Mutating a minibinder against an acyl carrier protein

The target was the acyl carrier protein of Streptomyces tsukubensis: MDAPTLSGRAALTDGPAPAVVVHSRAELSRTVRTAVSDVLGTEMDDISETTDLQSDFDIDSLELMDVGARLENVLRVKIQVSDLLEARTVGDAVDLLEKRLGRTA

The starting design was a 93-residue minibinder: ESEEELKRIFENWEFSEEELTTILRNFIRKYKRKAGRKFPFPPSGPGDFDNLEDLLKAAKEAIEAFADEISSDRLPILRHLIKKLEEIIERRR

Computed backbone of the complex, before any changes:
């Protein structure tokens, strides 16, 4: 009974979002874990958000700066050195990134 | 090259005096732990790192002592931090 030939911009499955890049938490978590894996040589499967970078992997401040620089490069986000020094777990790092990226979005 | 991109990022980072000292002391402590008791920190005396000049000297000595153990990815970071600490010291003179 009704077959509206519709008008309008149906299928609004436009392409990707505007130029502003917004990352999901899952995507940010994967990005952080990838950077840690690259710097320390650990497997991604051994890294979770509860991973304590110092206690579990003996990360030092130089390795942490390397991780931070990789994250800034990949995500195009400005990272505060003080935030890096205070992050203890991978989840802490993801939380900080969400705060920076969410406030920009 | 990714190493060059990371170097440019480090060069644009700003470090407070407190952040520089925290980072450099952590570096010295980790390499002292790796070397066992051969590295003189903290045995250089309780005042060796009370001022920035003593910290700078200790960091340079640690780099020389552990040059072969510091990865090429990390040396640019250390050189940049040492340069920043030198700039702070020079500004105070």
């Amino acid at each position: 009974m009704d077959a509206p030939t519709l008008s309008g911009r149906a299928a609004l499955t436009d392409g990707p979002a505007p130029a502003v890049v917004v990352h999901s938490r899952a995507e940010l978590s994967r990005t952080v874990r990838t950077a840690v894996s690259d710097v320390l040589g650990t497997e991604m499967d051994d890294i979770s958000e509860t991973t304590d970078l110092q206690s579990d992997f003996d990360i030092d401040s130089l390795e942490l700066m390397d991780v931070g620089a990789r994250l800034e490069n990949v995500l195009r986000v400005k990272i505060q050195v003080s935030d890096l020094l205070e992050a203890r777990t991978v989840g802490d790092a993801v939380d900080l990134l969400e705060k920076r990226l969410g406030r920009t979005a | 090259e990714s190493e060059e991109e990371l170097k440019r990022i480090f060069e644009n980072w700003e470090f407070s005096e407190e952040e520089l000292t925290t980072i450099l002391r952590n570096f010295i402590r980790k390499y002292k732990r790796k070397a066992g008791r051969k590295f003189p920190f903290p045995p250089s005396g309780p005042g060796d790192f009370d001022n920035l000049e003593d910290l700078l000297k200790a960091a340079k000595e640690a780099i020389e002592a552990f040059a072969d153990e510091i990865s090429s990815d990390r040396l640019p970071i250390l050189r940049h931090l040492i340069k920043k600490l030198e700039e702070i010291i020079e500004r105070r003179r």

The site had a largely nonpolar stretch, formed by target L62, M65, A69, V81, L84 and L85, beside an acidic one, formed by target D58, D60, E63 and D66. The binder covered the first with residues that included L6 in helix 1, W13 and F15 in the following loop, I23 and F27 in helix 2, and I77 and L78 in helix 4. Its K30, R33 and R74 made salt bridges with the second.

All structures and binding effects described here, however plausible, were computed rather than measured. Each mutant was built on the current lead, the best design up to that point, and compared with it.

1. Variant I23L, assessed against the target, showed essentially no change in predicted affinity. In binder helix 2, isoleucine had rested against target S61 and L85 and hydrogen-bonded to S61 through its backbone. Leucine, the same size but branched farther out, kept all of this and also reached target M65. Additional contacts in a model need not mean a better design, and the starting sequence remained the current lead.

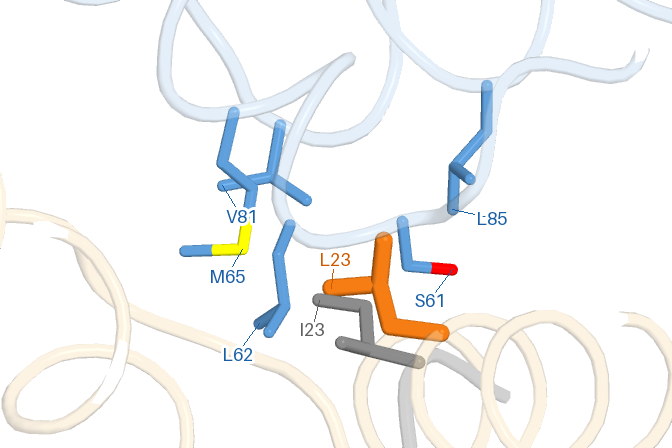
I23L is shown with target S61, M65 and L85, the old side chain in gray, the new one in orange and the target residues in blue. The close-ups each come from a single predicted structure, whose polar contacts are dashed; the description keeps to bonds found in a majority of the models.

2. After L6W+W13Y+E14W+E19Y, the binder was predicted to hold the target far more loosely than the current lead did. The mutant could not be placed reliably, leaving only the old contacts as a guide. Binder L6 had lain against target A69 and R70, E19 against target V81, S82 and L85, and E14 had only grazed the site. Binder W13 had spanned target M65, G68, A69, V81 and L84, so its replacement was a plausible cause, though not an isolated one.

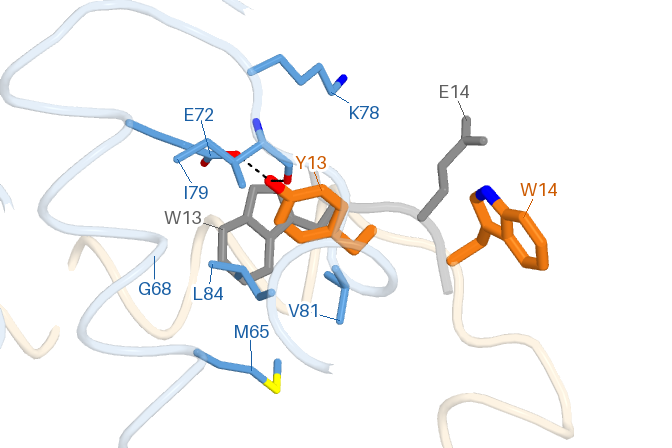
W13Y and E14W are shown with target M65, E72, K78, V81 and L84.

3. Carrying E19Q+I23L+Y31R+K34R, the binder was improved in predicted binding relative to the current lead. All four positions lay in helix 2. Binder Y31 and K34 had made little or no contact, whereas R31 formed a salt bridge with target D60, and R34 paired with target D58, D60 and E63 and hydrogen-bonded to the D58 backbone. Binder Q19 gave up the contacts with target S82, and L23 again reached target M65.

Arginine's long reach and broad charged tip suit clustered carboxylates. Since I23L alone had been neutral, the arginines were the likeliest source of the gain, although neither was added separately. This mutant became the current lead, with all four mutations carried forward.

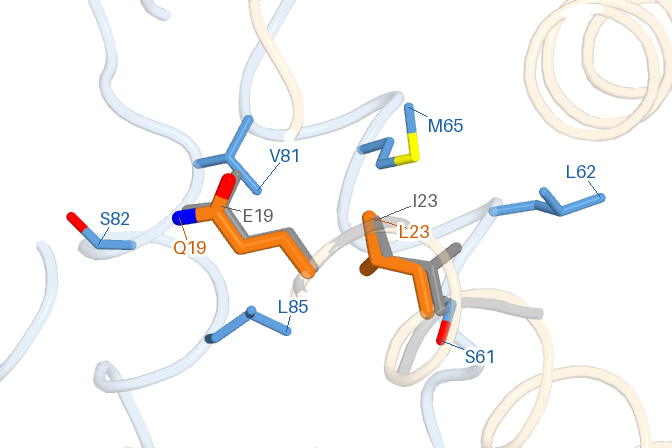
I23L and E19Q are shown with target S61, M65, V81, S82 and L85.

4. When it came to Q19F+I70S+R74Y+L78E, predicted binding got much worse, and no trustworthy complex emerged. In binder helix 4, R74 had formed a salt bridge with target D66 and a hydrogen bond to the backbone of target V39, while L78 had leaned on target L62. Removing a positive charge and adding a negative one probably suited this acidic neighborhood poorly. Effects at binder position 19, beside target V81 and L85, or at the peripheral position 70 could not be excluded.

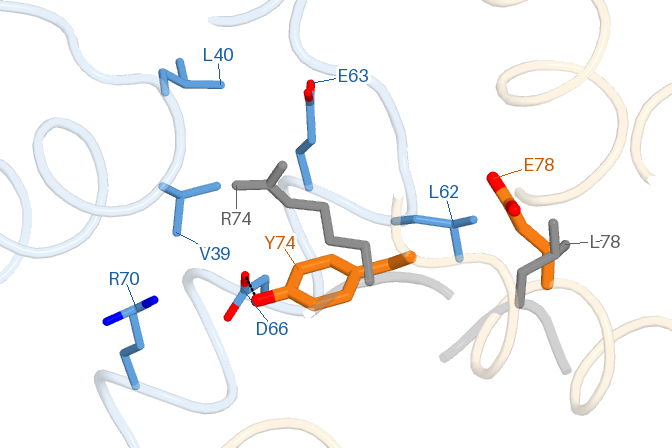
R74Y and L78E are shown with target V39, L62, E63 and D66.

5. Once R34Y was made, the modelled interaction with the target was weakened. Binder R34 had engaged target D58, D60 and E63, but the uncharged tyrosine found no lasting partner. Binder N26 gained hydrogen bonds to target S61, evidently too little to compensate. This single mutation supported the idea that R34 had contributed to the earlier gain, and the arginine stayed.

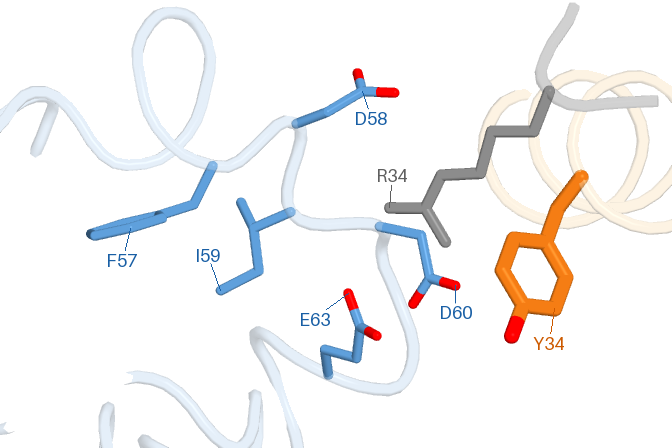
R34Y is shown with target D58, D60 and E63.

6. F27R, compared with the current lead, was predicted to reduce affinity sharply. The ring of binder F27, in helix 2, had sat against target D60 and L62, and with arginine there the binder had no dependable placement. A positive charge might look attractive so near target D60, but this position appeared to need a nonpolar surface to cover target L62.

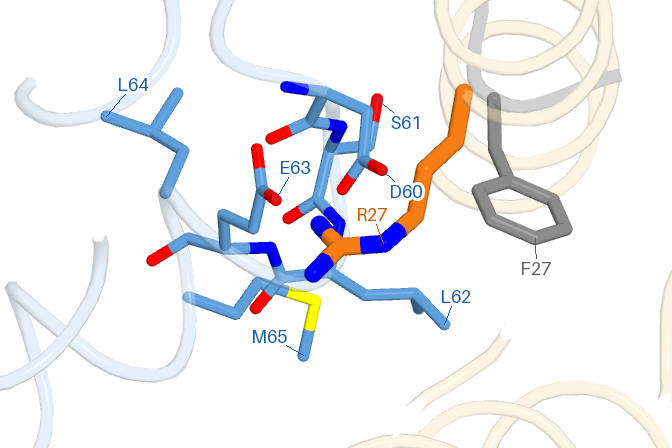
F27R is overlaid on the earlier design's pose, with target D60, S61, L62 and E63.

7. Variant T22M+F27D+K30Q+L81F showed a large loss in computed affinity, and its position on the target was uncertain. F27D put a negative charge where the ring had met target D60 and L62. K30Q removed the charge that had paired with target D58. Both were plausible causes, but the bulkier side chains at binder position 22, on the fringe near target L85, and position 81, against target M65, may also have mattered.

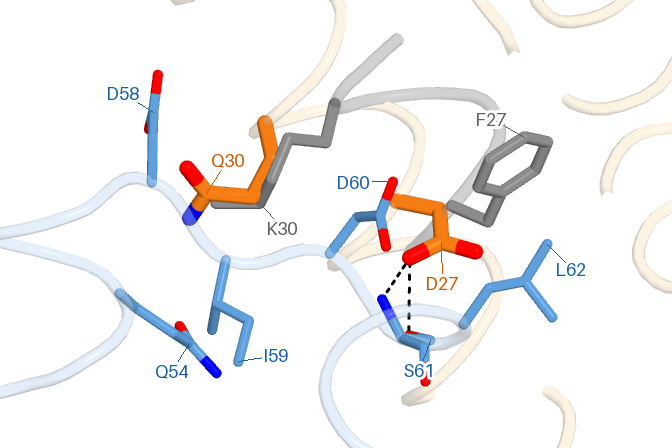
K30Q and F27D are shown with target Q54, D58, D60 and L62.

8. After E5L+Q19L+R34K+R74W, the binder was expected to grip the target much more loosely than the current lead did. No reliable new contacts could be read. Leucine could not reproduce the side-chain hydrogen bonding of binder E5, which had bonded to target N73, and Q19L altered the contact with target V81 and L85. Lysine at binder position 34 had made no steady contact in the starting design. Tryptophan at 74 removed the charge facing target D66 and may have been too bulky.

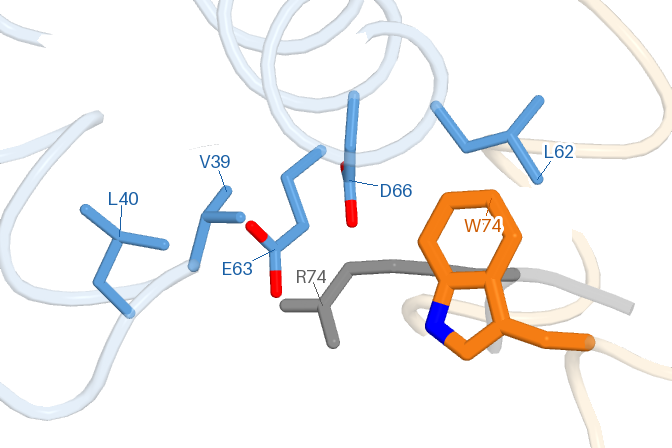
R74W is shown with target V39, L62, E63 and D66.

9. Carrying N12V+F15V+I70V+R74D, the binder was severely impaired in predicted binding, with no convincing bound arrangement. Binder N12 and I70 had only brushed the target, so suspicion fell on the other two mutations. F15V shrank a loop residue that had covered target M65 and V81, and R74D set a carboxylate beside target E63 and D66, where repulsion was likely.

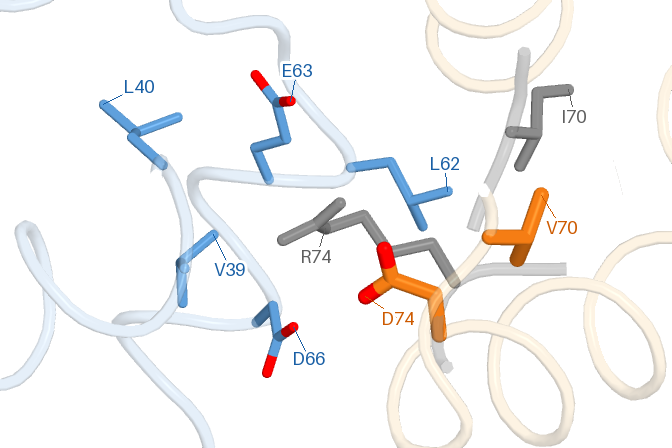
R74D and I70V are shown with target L62, E63 and D66.

10. With L6F+T22M+R34I+I77T, modelled binding got much worse. Binder F6 lost the contacts that leucine had made with target A69 and R70, and I34 lost the salt bridges to target D58, D60 and E63. Binder T77 still touched target L62 and M65 but no longer D66, while M22 stayed marginal. The loss at position 34 echoed R34Y, and the other losses may have deepened it.

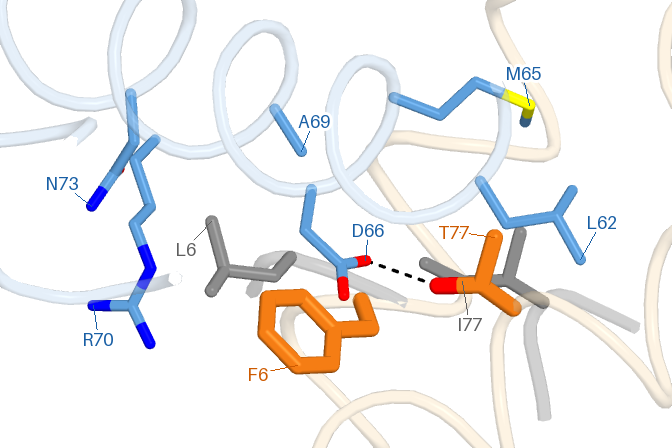
I77T and L6F are shown with target L62, M65, D66, A69 and R70.

11. Once R31K was made, the predicted interaction was preserved at about the level of the current lead. Binder R31 had formed a salt bridge with target D60, and the shorter lysine made no stable contact. That bridge seemed to be worth little, perhaps because binder R34 already engaged the same carboxylate. The current lead kept R31.

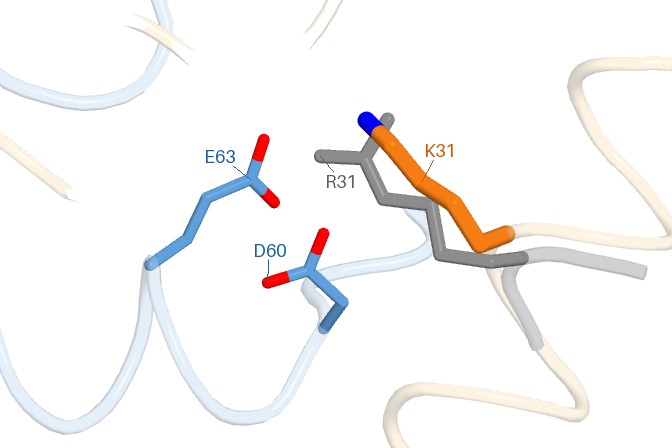
R31K is shown with target D60 and E63.

12. L81F, set against the current lead, was predicted to reduce affinity greatly. In binder helix 4, both leucine and phenylalanine touched target M65, so the direct contact did not explain the drop. Elsewhere, binder W13, F15 and F27 lost contact with target I79, M65 and D60, respectively, although W13 gained packing against target E72. The larger ring may have disturbed its neighbors.

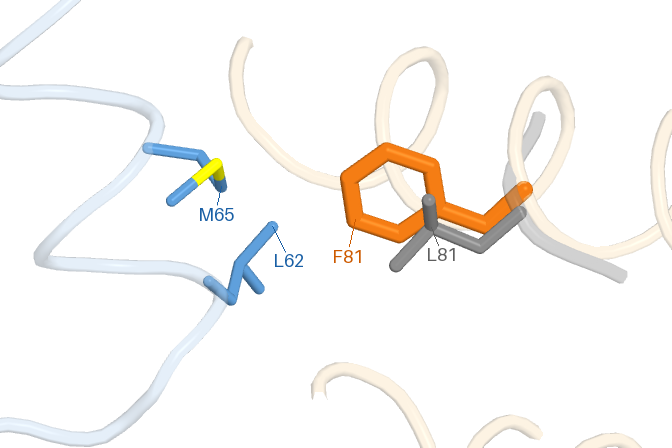
L81F is shown with target L62 and M65.

13. Variant W13F showed a large loss in predicted affinity and could not be positioned with confidence. Binder W13 had spread across target M65, G68, A69, I79, V81 and L84 and hydrogen-bonded to target E72. Phenylalanine is also aromatic, but it is smaller and has no ring NH to donate. Tryptophan's breadth, its hydrogen bond, or both appeared to be needed.

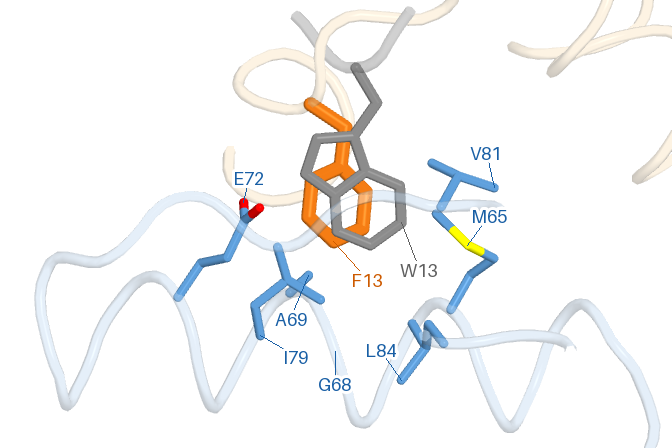
W13F is shown with target M65, G68, A69, E72, V81 and L84.

14. After R74Q, the binder was predicted to hold the target more tightly than the current lead did. Glutamine gave up the salt bridge to target D66 and the contacts with target V39, but it stayed against target L62 and E63 and hydrogen-bonded to D66. Binder N26 also gained hydrogen bonds to target S61. The contacts did not fully explain the gain, though a compact polar side chain may simply have fitted better. R74Q was carried forward into the current lead.

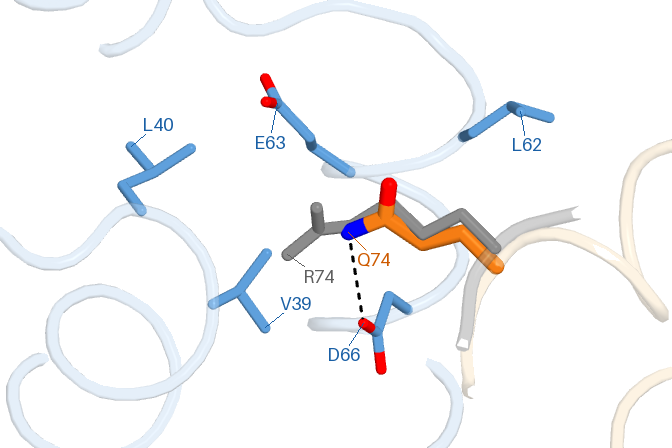
R74Q is shown with target V39, L62, E63 and D66.

15. Carrying F15H+Q19R+K30Q+R34E, the binder was greatly impaired in computed binding, and no credible complex was obtained. Binder positions 15 and 19 now offered a more polar ring and a charge to the nonpolar surface of target M65, V81 and L85. K30Q and R34E removed one positive charge and reversed another opposite target D58 and D60. Either mismatch could have contributed.

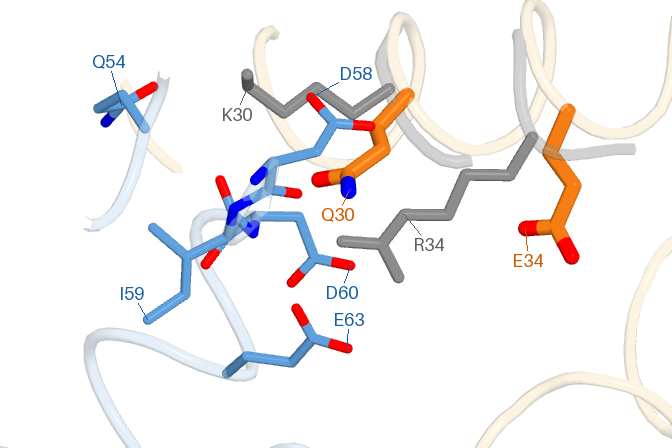
K30Q and R34E are overlaid on the earlier design's pose, with target Q54, D58, D60 and E63.

16. As for L6M+F15G+R34E+Q74I, predicted binding got far worse, and the binder's placement was unresolved. F15G deleted the ring covering target M65 and V81, and R34E again set acid against acid. Q74I removed the amide that had bonded to target D66, while L6M was a milder change beside target A69 and R70. Their separate effects remained unknown, and none was kept.

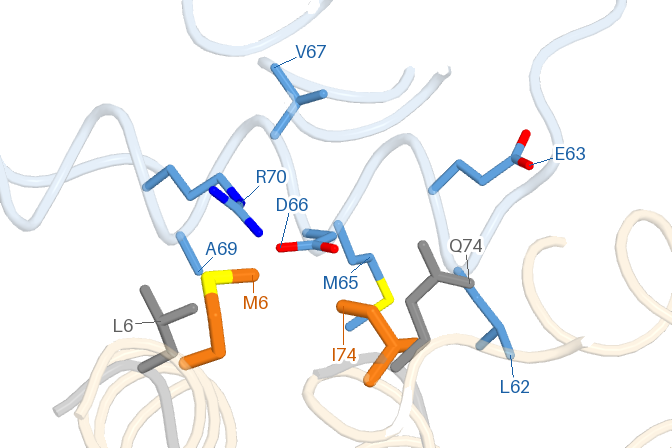
Q74I and L6M are overlaid on the earlier design's pose, with target L62, D66, A69 and R70.

The best design overall was mutant 14, which carried E19Q+I23L+Y31R+K34R+R74Q. It was predicted to bind far better than the starting design, and its interface was modelled with confidence.

Its sequence was: ESEEELKRIFENWEFSEEQLTTLLRNFIRKRKRRAGRKFPFPPSGPGDFDNLEDLLKAAKEAIEAFADEISSDQLPILRHLIKKLEEIIERRR

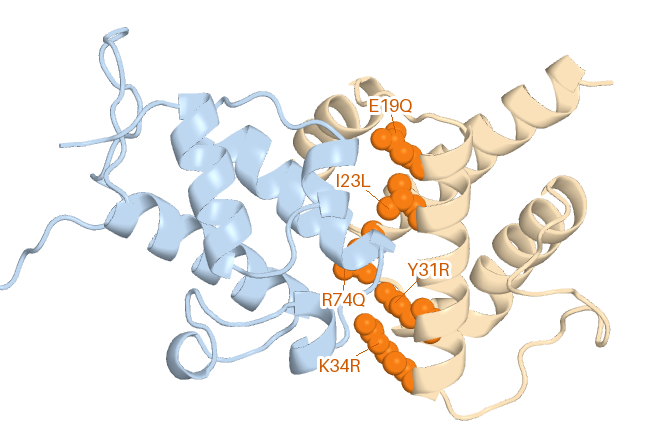
The whole final complex is shown with the target in pale blue, the binder in pale orange and the side chains that differ from the start as orange spheres.

On the nonpolar side of the site, the predictions favored closely fitted hydrophobic residues: binder W13 between target M65 and V81 and within hydrogen-bonding reach of target E72, binder F27 on target L62, and binder L81 on target M65. A single mutation at each was very costly. Binder L6, F15, I77 and L78 extended this surface, although the case for keeping them came only from combined mutations. Position 23 accepted isoleucine or leucine.

On the acidic side, the predictions favored arginine at binder position 34, facing target D58, D60 and E63 with binder K30 and R33 nearby, while position 31 accepted arginine or lysine. At binder position 74, neutral glutamine bonded to target D66 did better than arginine, so positive charge was not preferred everywhere. The predictions argued against shrinking W13, putting a charge at 27, enlarging L81 or removing the charge at 34. Less directly, they also argued against acidic residues facing the target's carboxylates and against aromatic or nonpolar residues at 74.